# A minibinder against a Bacillus MmcQ/YjbR family protein

The starting design is a helical minibinder of 63 residues that lays its second and third helices against the target, an MmcQ/YjbR family DNA-binding protein from Bacillus. All structures and effects described here come from computation, not experiment.

Target sequence: MNLVGKYSWLVDSIHSYKGAVCEWKAEWEADRFLIANKMFGMLGHNKEGEEIITLKCRPDQNEEYQNMYSHITPGYYMNKTHWISIQLEHSDAPKEFILSCLKDSYDLVYKALPKKVKIEIEKYPVNDE

Starting binder: NNNISKEQFKRLFRAGVYLVREKGVDPDDVWRIFRPIVGKDAAISLYFAVMDEVNALEAEEDQ

Computed backbone of the complex, before any changes:
């Protein structure tokens, strides 16, 4: 089953993020959320087959979020101080919190882009749809 | 056969950063180079580690 369709409430939100795209990566069996070819999210499965969204997170918030929600764990593939994974099926984290984490991940990656890249993205503003 | 040592991970990580930054190799091609050596999951882990480092270095150079 396609996770993008199942979790459209999550995936569709990136349409409001300047320059953001969602790309199916068949070799990984995962969807990647990208800004200027830099990943800010990955929608896929962990080793146990659980459906997860993996997002960039500030280190000072990473430990706090894991303590708040049992379904938030260190990033599955990643540098565990900078990434979290959130289980989506029957998650104890509210959808609104997950959406805020998604936005924060995008902002973190966007802020770290070179200035020239940011200027190029800003030349083509996102319409209301 | 499918396990990767910490030392092997570090060596491949350094090689991946070099390939992307110095040789201009596409990160997805770097992942494909690693996959037959260490397996799918470890290669994906190396990809993320490499890209985190490359992105951090690019941000430092910009500022």
């Amino acid at each position: 089953m396609n996770l993008v369709g199942k979790y459209s409430w999550l995936v569709d939100s990136i349409h409001s993020y300047k320059g953001a795209v969602c790309e199916w990566k068949a070799e990984w069996e995962a969807d990647r959320f990208l800004i200027a070819n830099k990943m800010f999210g990955m929608l896929g499965h962990n080793k146990e087959g659980e459906e997860i969204i993996t997002l960039k997170c500030r280190p000072d918030q990473n430990e706090e979020y894991q303590n708040m929600y049992s379904h938030i764990t260190p990033g599955y593939y990643m540098n565990k101080t900078h990434w979290i994974s959130i289980q989506l099926e029957h998650s104890d984290a509210p959808k609104e919190f997950i959406l805020s984490c998604l936005k924060d991940s995008y902002d973190l990656v966007y802020k770290a882009l070179p200035k020239k890249v940011k200027i190029e993205i800003e030349k083509y503003p996102v319409n209301d749809e | 056969n499918n396990n990767i040592s910490k030392e092997q991970f570090k060596r491949l990580f350094r090689a991946g950063v070099y390939l992307v930054r110095e040789k201009g190799v596409d990160p997805d091609d770097v992942w494909r180079i690693f996959r037959p050596i260490v397996g799918k999951d470890a290669a994906i882990s190396l990809y993320f580690a490499v890209m985190d480092e490359v992105n951090a270095l690019e941000a430092e150079e910009d500022q």

From helix 3, the binder's Phe48 rests among the target's Trp28, Met39, Met42, Tyr77 and Met78, while binder residues Trp31, Lys40, Ile44 and Tyr47 also gather around Trp28. On helix 2, the binder's Asp28 forms salt bridges with the target's Lys25 and Arg32. Toward the end of helix 3, the binder's Asn55 and Glu58 meet the target's Lys38.

Each variant is built on the baseline, meaning the best design so far. Swaps always refer to binder residues.

## 1. Gln63Tyr

With Gln63Tyr, the binder is predicted to bind less strongly than the starting design. Neither side chain makes lasting contact with the target from this terminal loop position, so the contacts do not explain the decline. Gln63 stays.

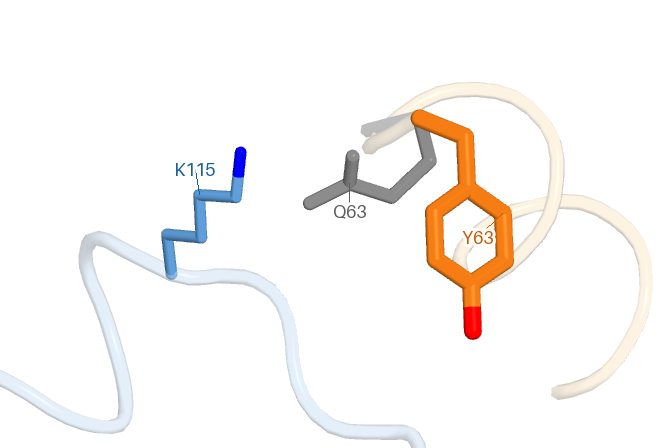
Gln63Tyr near the target's Lys115, with the old side chain gray, the new one orange and target residues blue. Dashes in these pictures mark polar contacts in a single prediction; only those that persist from model to model count as bonds in the text.

## 2. Phe48Lys and Ala59Lys

Phe48Lys with Ala59Lys likely gives a looser binder than the baseline, and no reliable bound structure emerges. Phe48 lay among aromatic and methionine side chains, and Ala59 against the target's Ala112. Burying a charge in place of the phenyl ring is plausibly costly, though the swaps cannot be judged separately. Both are dropped.

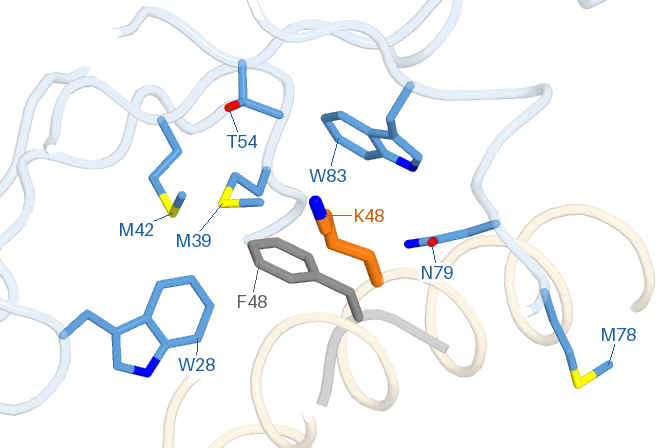
Phe48Lys among target residues including Trp28, Met39, Met42 and Met78.

## 3. Asp28Val and Tyr47Ile

In the variant with Asp28Val and Tyr47Ile, the predicted hold is far weaker. The binder cannot be placed with confidence. Valine lacks the charge that paired with the target's Lys25 and Arg32, and isoleucine removes a ring that lay against its Trp28. Either change may contribute, and neither is kept.

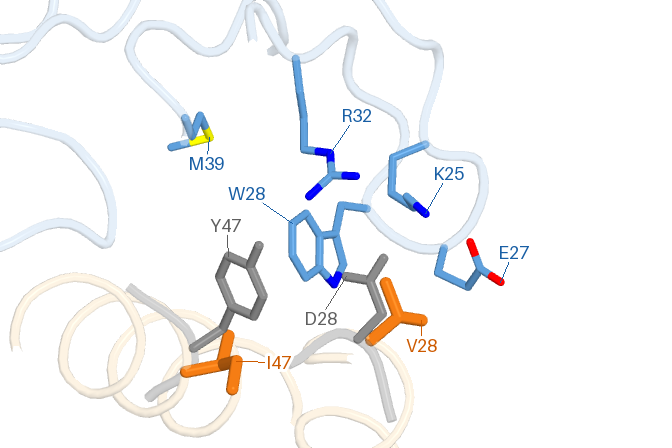
Asp28Val and Tyr47Ile with the target's Lys25, Glu27, Trp28, Arg32 and Met39.

## 4. Phe48Tyr and Gln63Trp

Carrying Phe48Tyr and Gln63Trp, the design is computed to be a much weaker binder, with no dependable docking arrangement. Gln63 had no stable contact to lose, whereas tyrosine brings a hydroxyl into the largely nonpolar surroundings of Phe48. That makes position 48 the likelier cause, although this pair cannot establish it. The baseline stands.

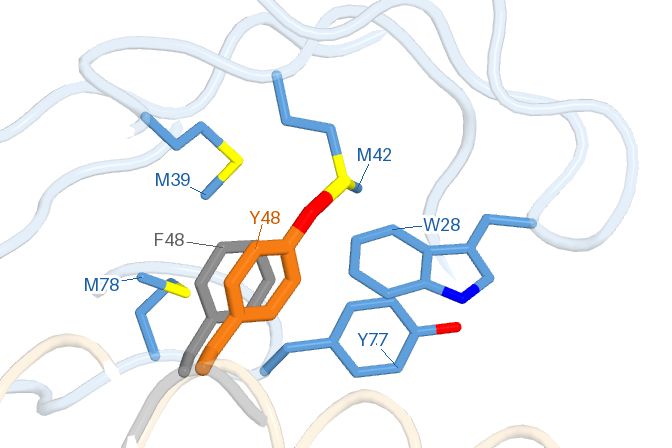
Phe48Tyr with the target's Trp28, Met39, Met42, Tyr77 and Met78.

## 5. Lys40Arg

The Lys40Arg variant is expected to bind about as well as the baseline. Arginine keeps lysine's contact with the target's Trp28 and adds hydrogen bonds to Tyr77 and the backbone of Glu27 and Trp28. These bring no clear benefit, perhaps because they only replace bonds to water. Lys40 is retained.

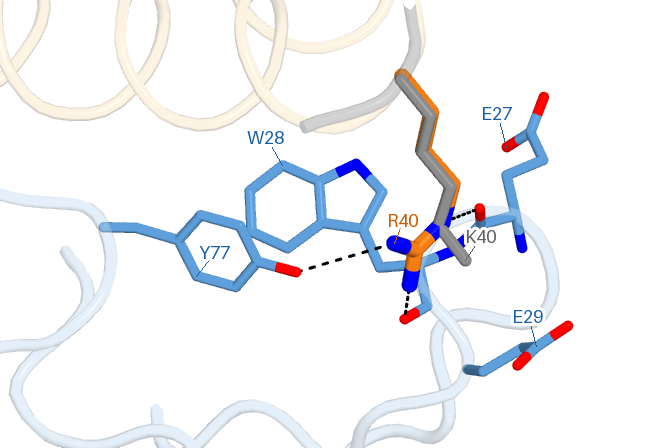
Lys40Arg beside the target's Glu27, Trp28, Glu29 and Tyr77.

## 6. Tyr47Trp and Asn55His

If the binder takes Tyr47Trp and Asn55His, it is predicted to bind less strongly. The larger ring at 47 still meets the target's Trp28 and also reaches Met39. His55, however, gives up asparagine's hydrogen bond and packing with the target's Lys38, lying against Val109 and Ala112 instead. The lost polar pairing may outweigh the added packing. Both swaps are discarded.

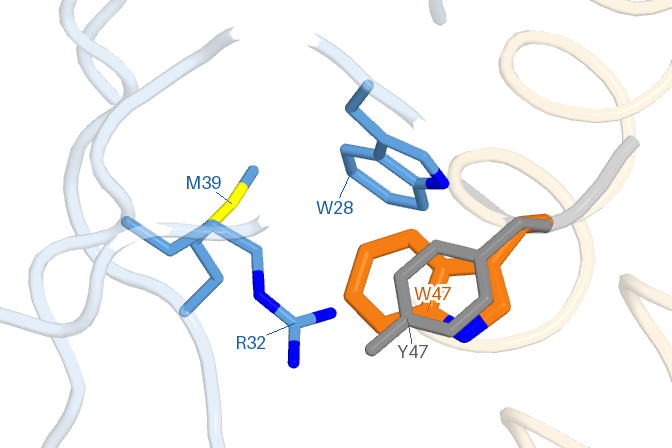
Tyr47Trp with the target's Trp28, Arg32 and Met39.

## 7. Asp52Glu

Asp52Glu likely makes the binder tighter than the baseline. On helix 3, aspartate hydrogen-bonded to the target's Trp83. Glutamate, one methylene longer, bonds instead to Asn79 and His82 and rests against Asn79, suggesting that its reach better suits this polar loop. The binder's Lys40 also gains a hydrogen bond to the backbone of the target's Glu27. This variant becomes the baseline.

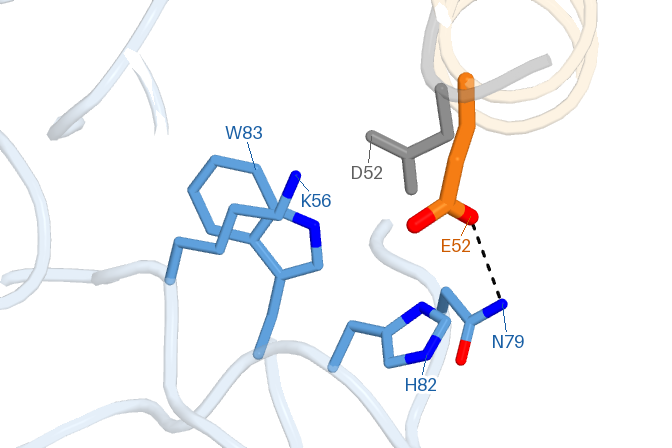
Asp52Glu with the target's Lys56, Asn79, His82 and Trp83.

## 8. Asp28Glu and Glu52Leu

With Asp28Glu and Glu52Leu, the modelled hold on the target weakens. Glu28 preserves the salt bridges to the target's Lys25 and Arg32. Leu52 still touches the target's Asn79 but cannot hydrogen-bond to it or to His82, which is the more evident loss. Neither swap is adopted.

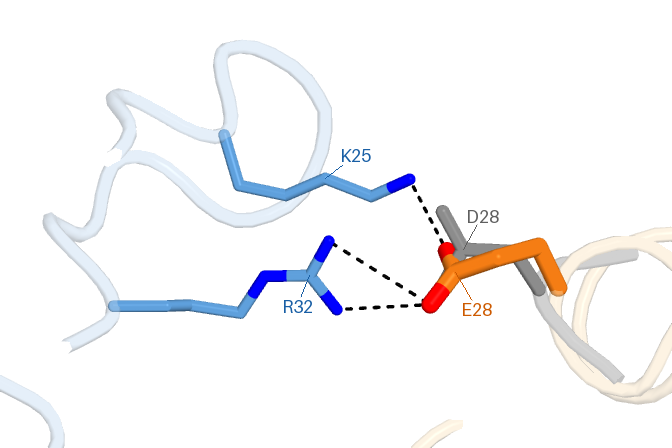
Asp28Glu facing the target's Lys25 and Arg32.

## 9. Glu52Leu and Asp62Tyr

Glu52Leu combined with Asp62Tyr yields a far weaker binder in the prediction, and its placement is uncertain. Leucine again removes the carboxylate at 52. Tyrosine replaces an aspartate that lay against the target's Pro114 and hydrogen-bonded to the Lys115 backbone. Disturbing both polar sites may explain the steep fall, and the baseline is unchanged.

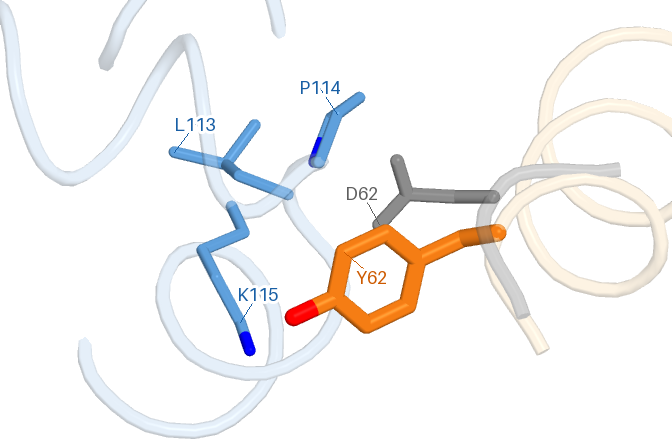
Asp62Tyr beside the target's Leu113, Pro114 and Lys115.

## 10. Asp28His and Glu52Ala

The variant with Asp28His and Glu52Ala is expected to bind more weakly than the baseline. Histidine only grazes the target's Lys25 and Arg32, where aspartate formed salt bridges, and alanine falls short of Asn79 and His82. The binder's Lys40 also loses its bond to the target backbone. With the damage spread across sites, neither swap can be singled out. Both are dropped.

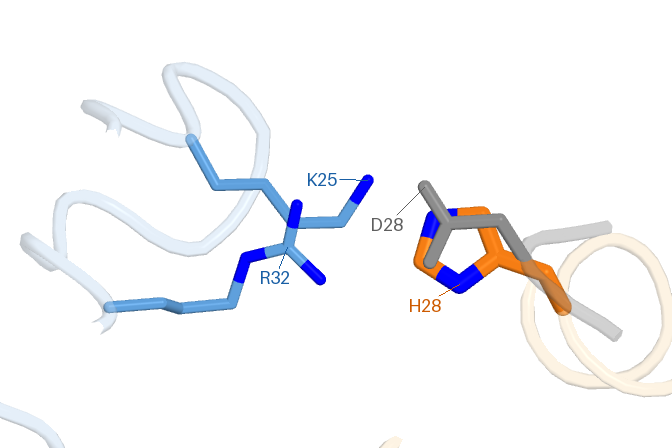
Asp28His facing the target's Lys25 and Arg32.

## 11. Glu52Ser

Given Glu52Ser alone, the binder is predicted to bind less strongly. Serine is polar but apparently too short, making no persistent contact where glutamate reached the target's Asn79 and His82. The binder's Lys40 trades its bond to the target's Glu27 backbone for contact with Trp28 and a salt bridge to Glu29, evidently without making up the loss. Glu52 stays.

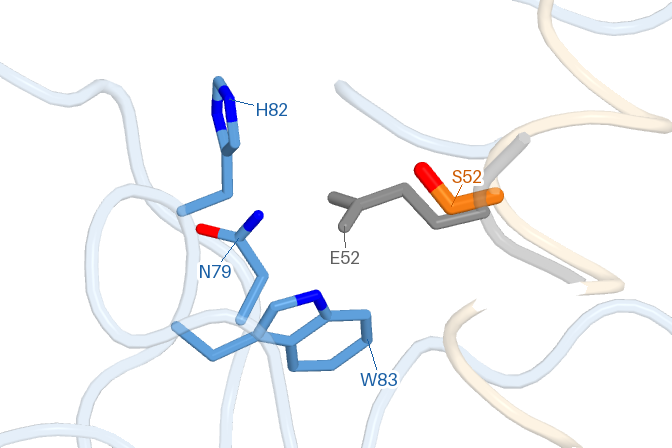
Glu52Ser with the target's Asn79, His82 and Trp83.

## 12. Ser45Asn and Tyr47Glu

Ser45Asn with Tyr47Glu is likely looser than the baseline. Asn45 leans on the target's Tyr77, which serine only brushes in the baseline. Glu47 still meets the target's Trp28, but puts a charge beside that ring. The binder's Glu52 also leaves the target's Asn79 for contact with Trp83. Either the charge or this shift could be responsible, and the pair is set aside.

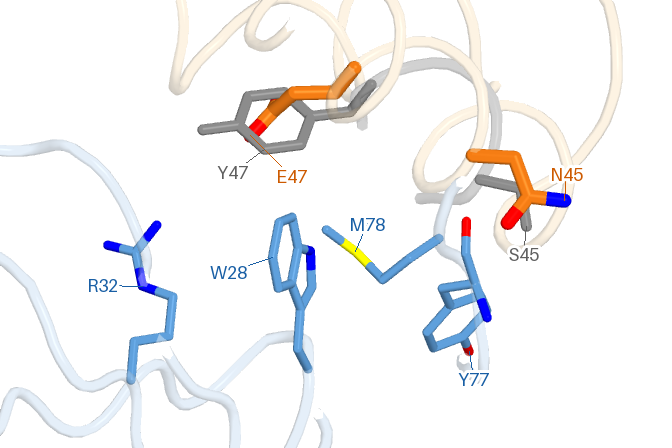
Tyr47Glu and Ser45Asn with the target's Trp28, Arg32, Tyr77 and Met78.

## 13. Asp28Glu and Tyr47Leu

In the variant with Asp28Glu and Tyr47Leu, the computed hold is essentially unchanged. Glutamate maintains the salt bridges to the target's Lys25 and Arg32, and leucine takes over the contact with its Trp28. Both swaps seem tolerated, which points to Glu52Leu as the liability in variant 8. The baseline keeps Asp28 and Tyr47.

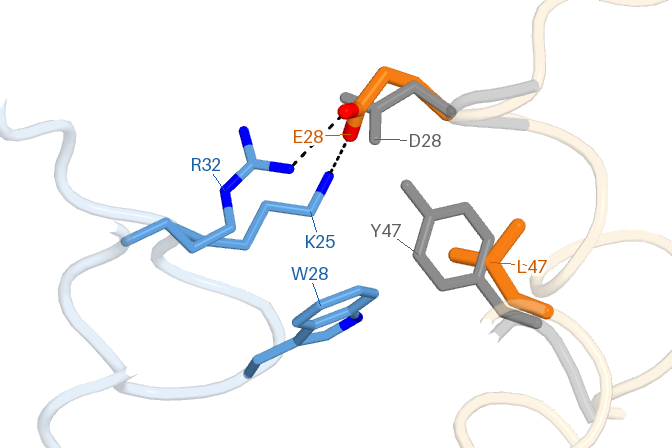
Asp28Glu and Tyr47Leu with the target's Lys25, Trp28 and Arg32.

## 14. Arg35Leu and Ser45Thr

With Arg35Leu and Ser45Thr, the design is predicted to be a stronger binder. Arg35, on helix 2, only skimmed the target's Glu27, and leucine makes no regular contact. Thr45, like serine, lies at the fringe of the target's Tyr77. The contacts offer no explanation for the gain, and both swaps enter the baseline together.

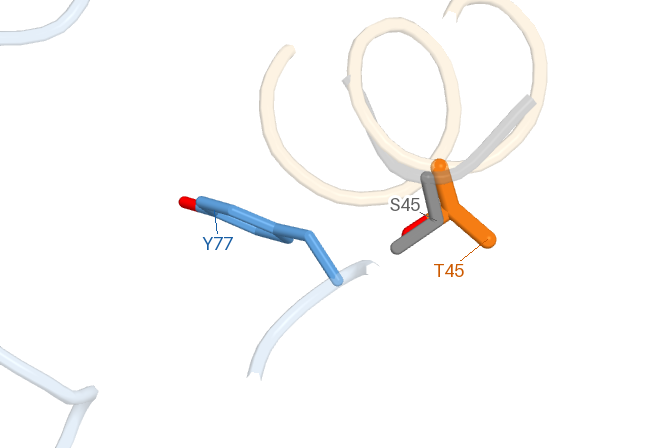
Ser45Thr next to the target's Tyr77.

## 15. Phe48Tyr

The Phe48Tyr variant is expected to bind far more weakly than the baseline. Tyrosine remains against the target's Trp28, Met39 and Met78 but loses Met42 and Tyr77. The binder's Glu52 also moves from the target's Asn79 to a hydrogen bond with Trp83. An added hydroxyl is the only chemical change, so the pocket appears to demand a closely fitting, nonpolar ring. Phe48 is retained.

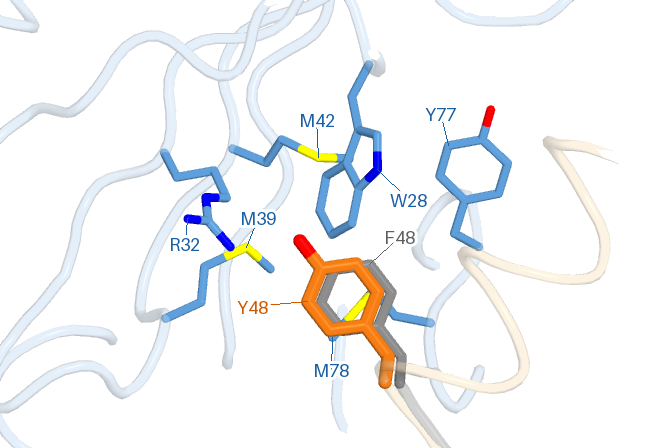
Phe48Tyr with the target's Trp28, Arg32, Met39, Met42, Tyr77 and Met78.

## 16. Glu58Asp

If Glu58Asp is introduced, the binder is predicted to bind less strongly. Glutamate formed a salt bridge with the target's Lys38, while aspartate makes no sustained contact. The charge is the same, so reach is the probable difference, as at position 52. Glu58 stays.

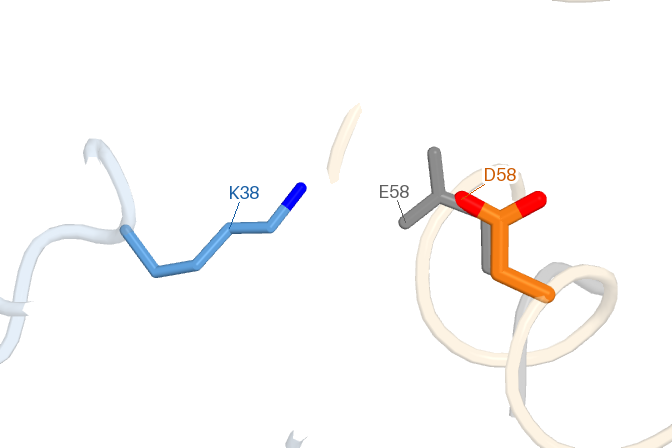
Glu58Asp near the target's Lys38.

## 17. Tyr47Phe

Tyr47Phe is likely on par with the baseline. Either ring lies against the target's Trp28, so the hydroxyl seems dispensable here, in contrast to its large effect one position along. The swap is not carried forward.

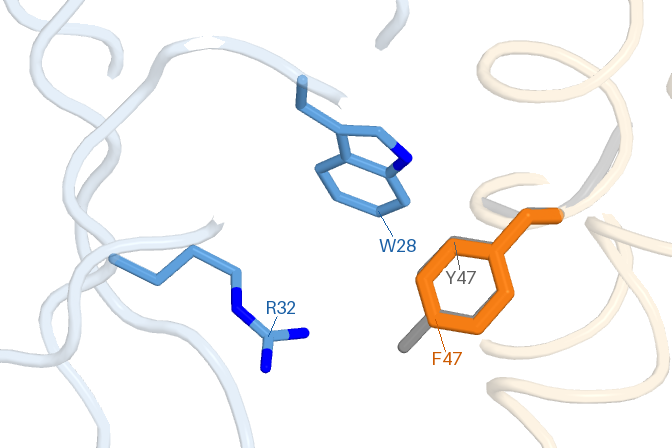
Tyr47Phe with the target's Trp28 and Arg32.

## 18. Phe9Gln and Ala59Glu

With Phe9Gln and Ala59Glu, the modelled hold is stronger. Position 9, on helix 1, has no steady contact before or after. Glu59 settles against the target's Ala112, which alanine only grazed in the baseline. That fuller contact may help, but an indirect effect of Gln9 cannot be excluded. Both swaps are kept.

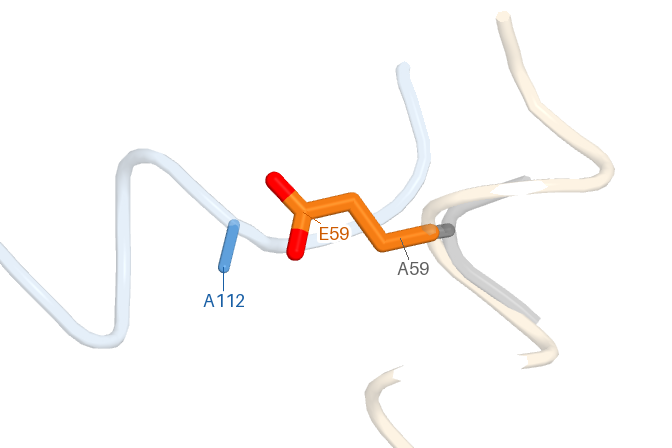
Ala59Glu beside the target's Ala112.

## The resulting design

Variant 18 is the best overall, carrying Phe9Gln, Arg35Leu, Ser45Thr, Asp52Glu and Ala59Glu. It is predicted to bind far better than the starting design, with a confidently modelled interface.

Final binder: NNNISKEQQKRLFRAGVYLVREKGVDPDDVWRIFLPIVGKDAAITLYFAVMEEVNALEEEEDQ

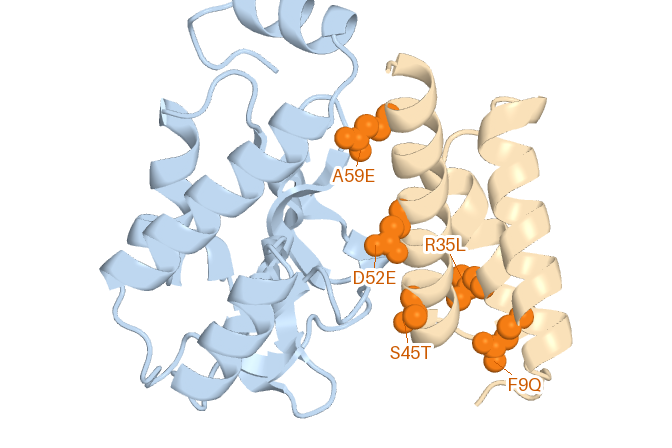
The final complex, with the target pale blue, the binder pale orange and side chains that differ from the start as orange spheres.

## What the target wants

The predictions favor a nonpolar center, with the binder's Phe48 among the target's Trp28, Met39, Met42, Tyr77 and Met78. Binder residues Trp31 and Ile44 add packing on Trp28, and Asp41 bonds to Tyr77, though these three were never varied. Position 47 accepts tyrosine or phenylalanine, and apparently leucine.

Around this center, they favor acidic side chains with sufficient reach: glutamate at 52 for the target's Asn79 loop, glutamate at 58 for its Lys38, and aspartate or glutamate at 28 for its Lys25 and Arg32. On evidence from paired swaps only, Asn55 and Asp62 are worth preserving, and Gln9, Leu35, Thr45 and Glu59 are worth including.

The predictions weigh most clearly against a hydroxyl at 48 and shorter side chains at 52 or 58. Variants with a charge at 47 or 48, leucine at 52, no acid at 28 or an aromatic residue at 63 also fare worse, although most carry a second swap.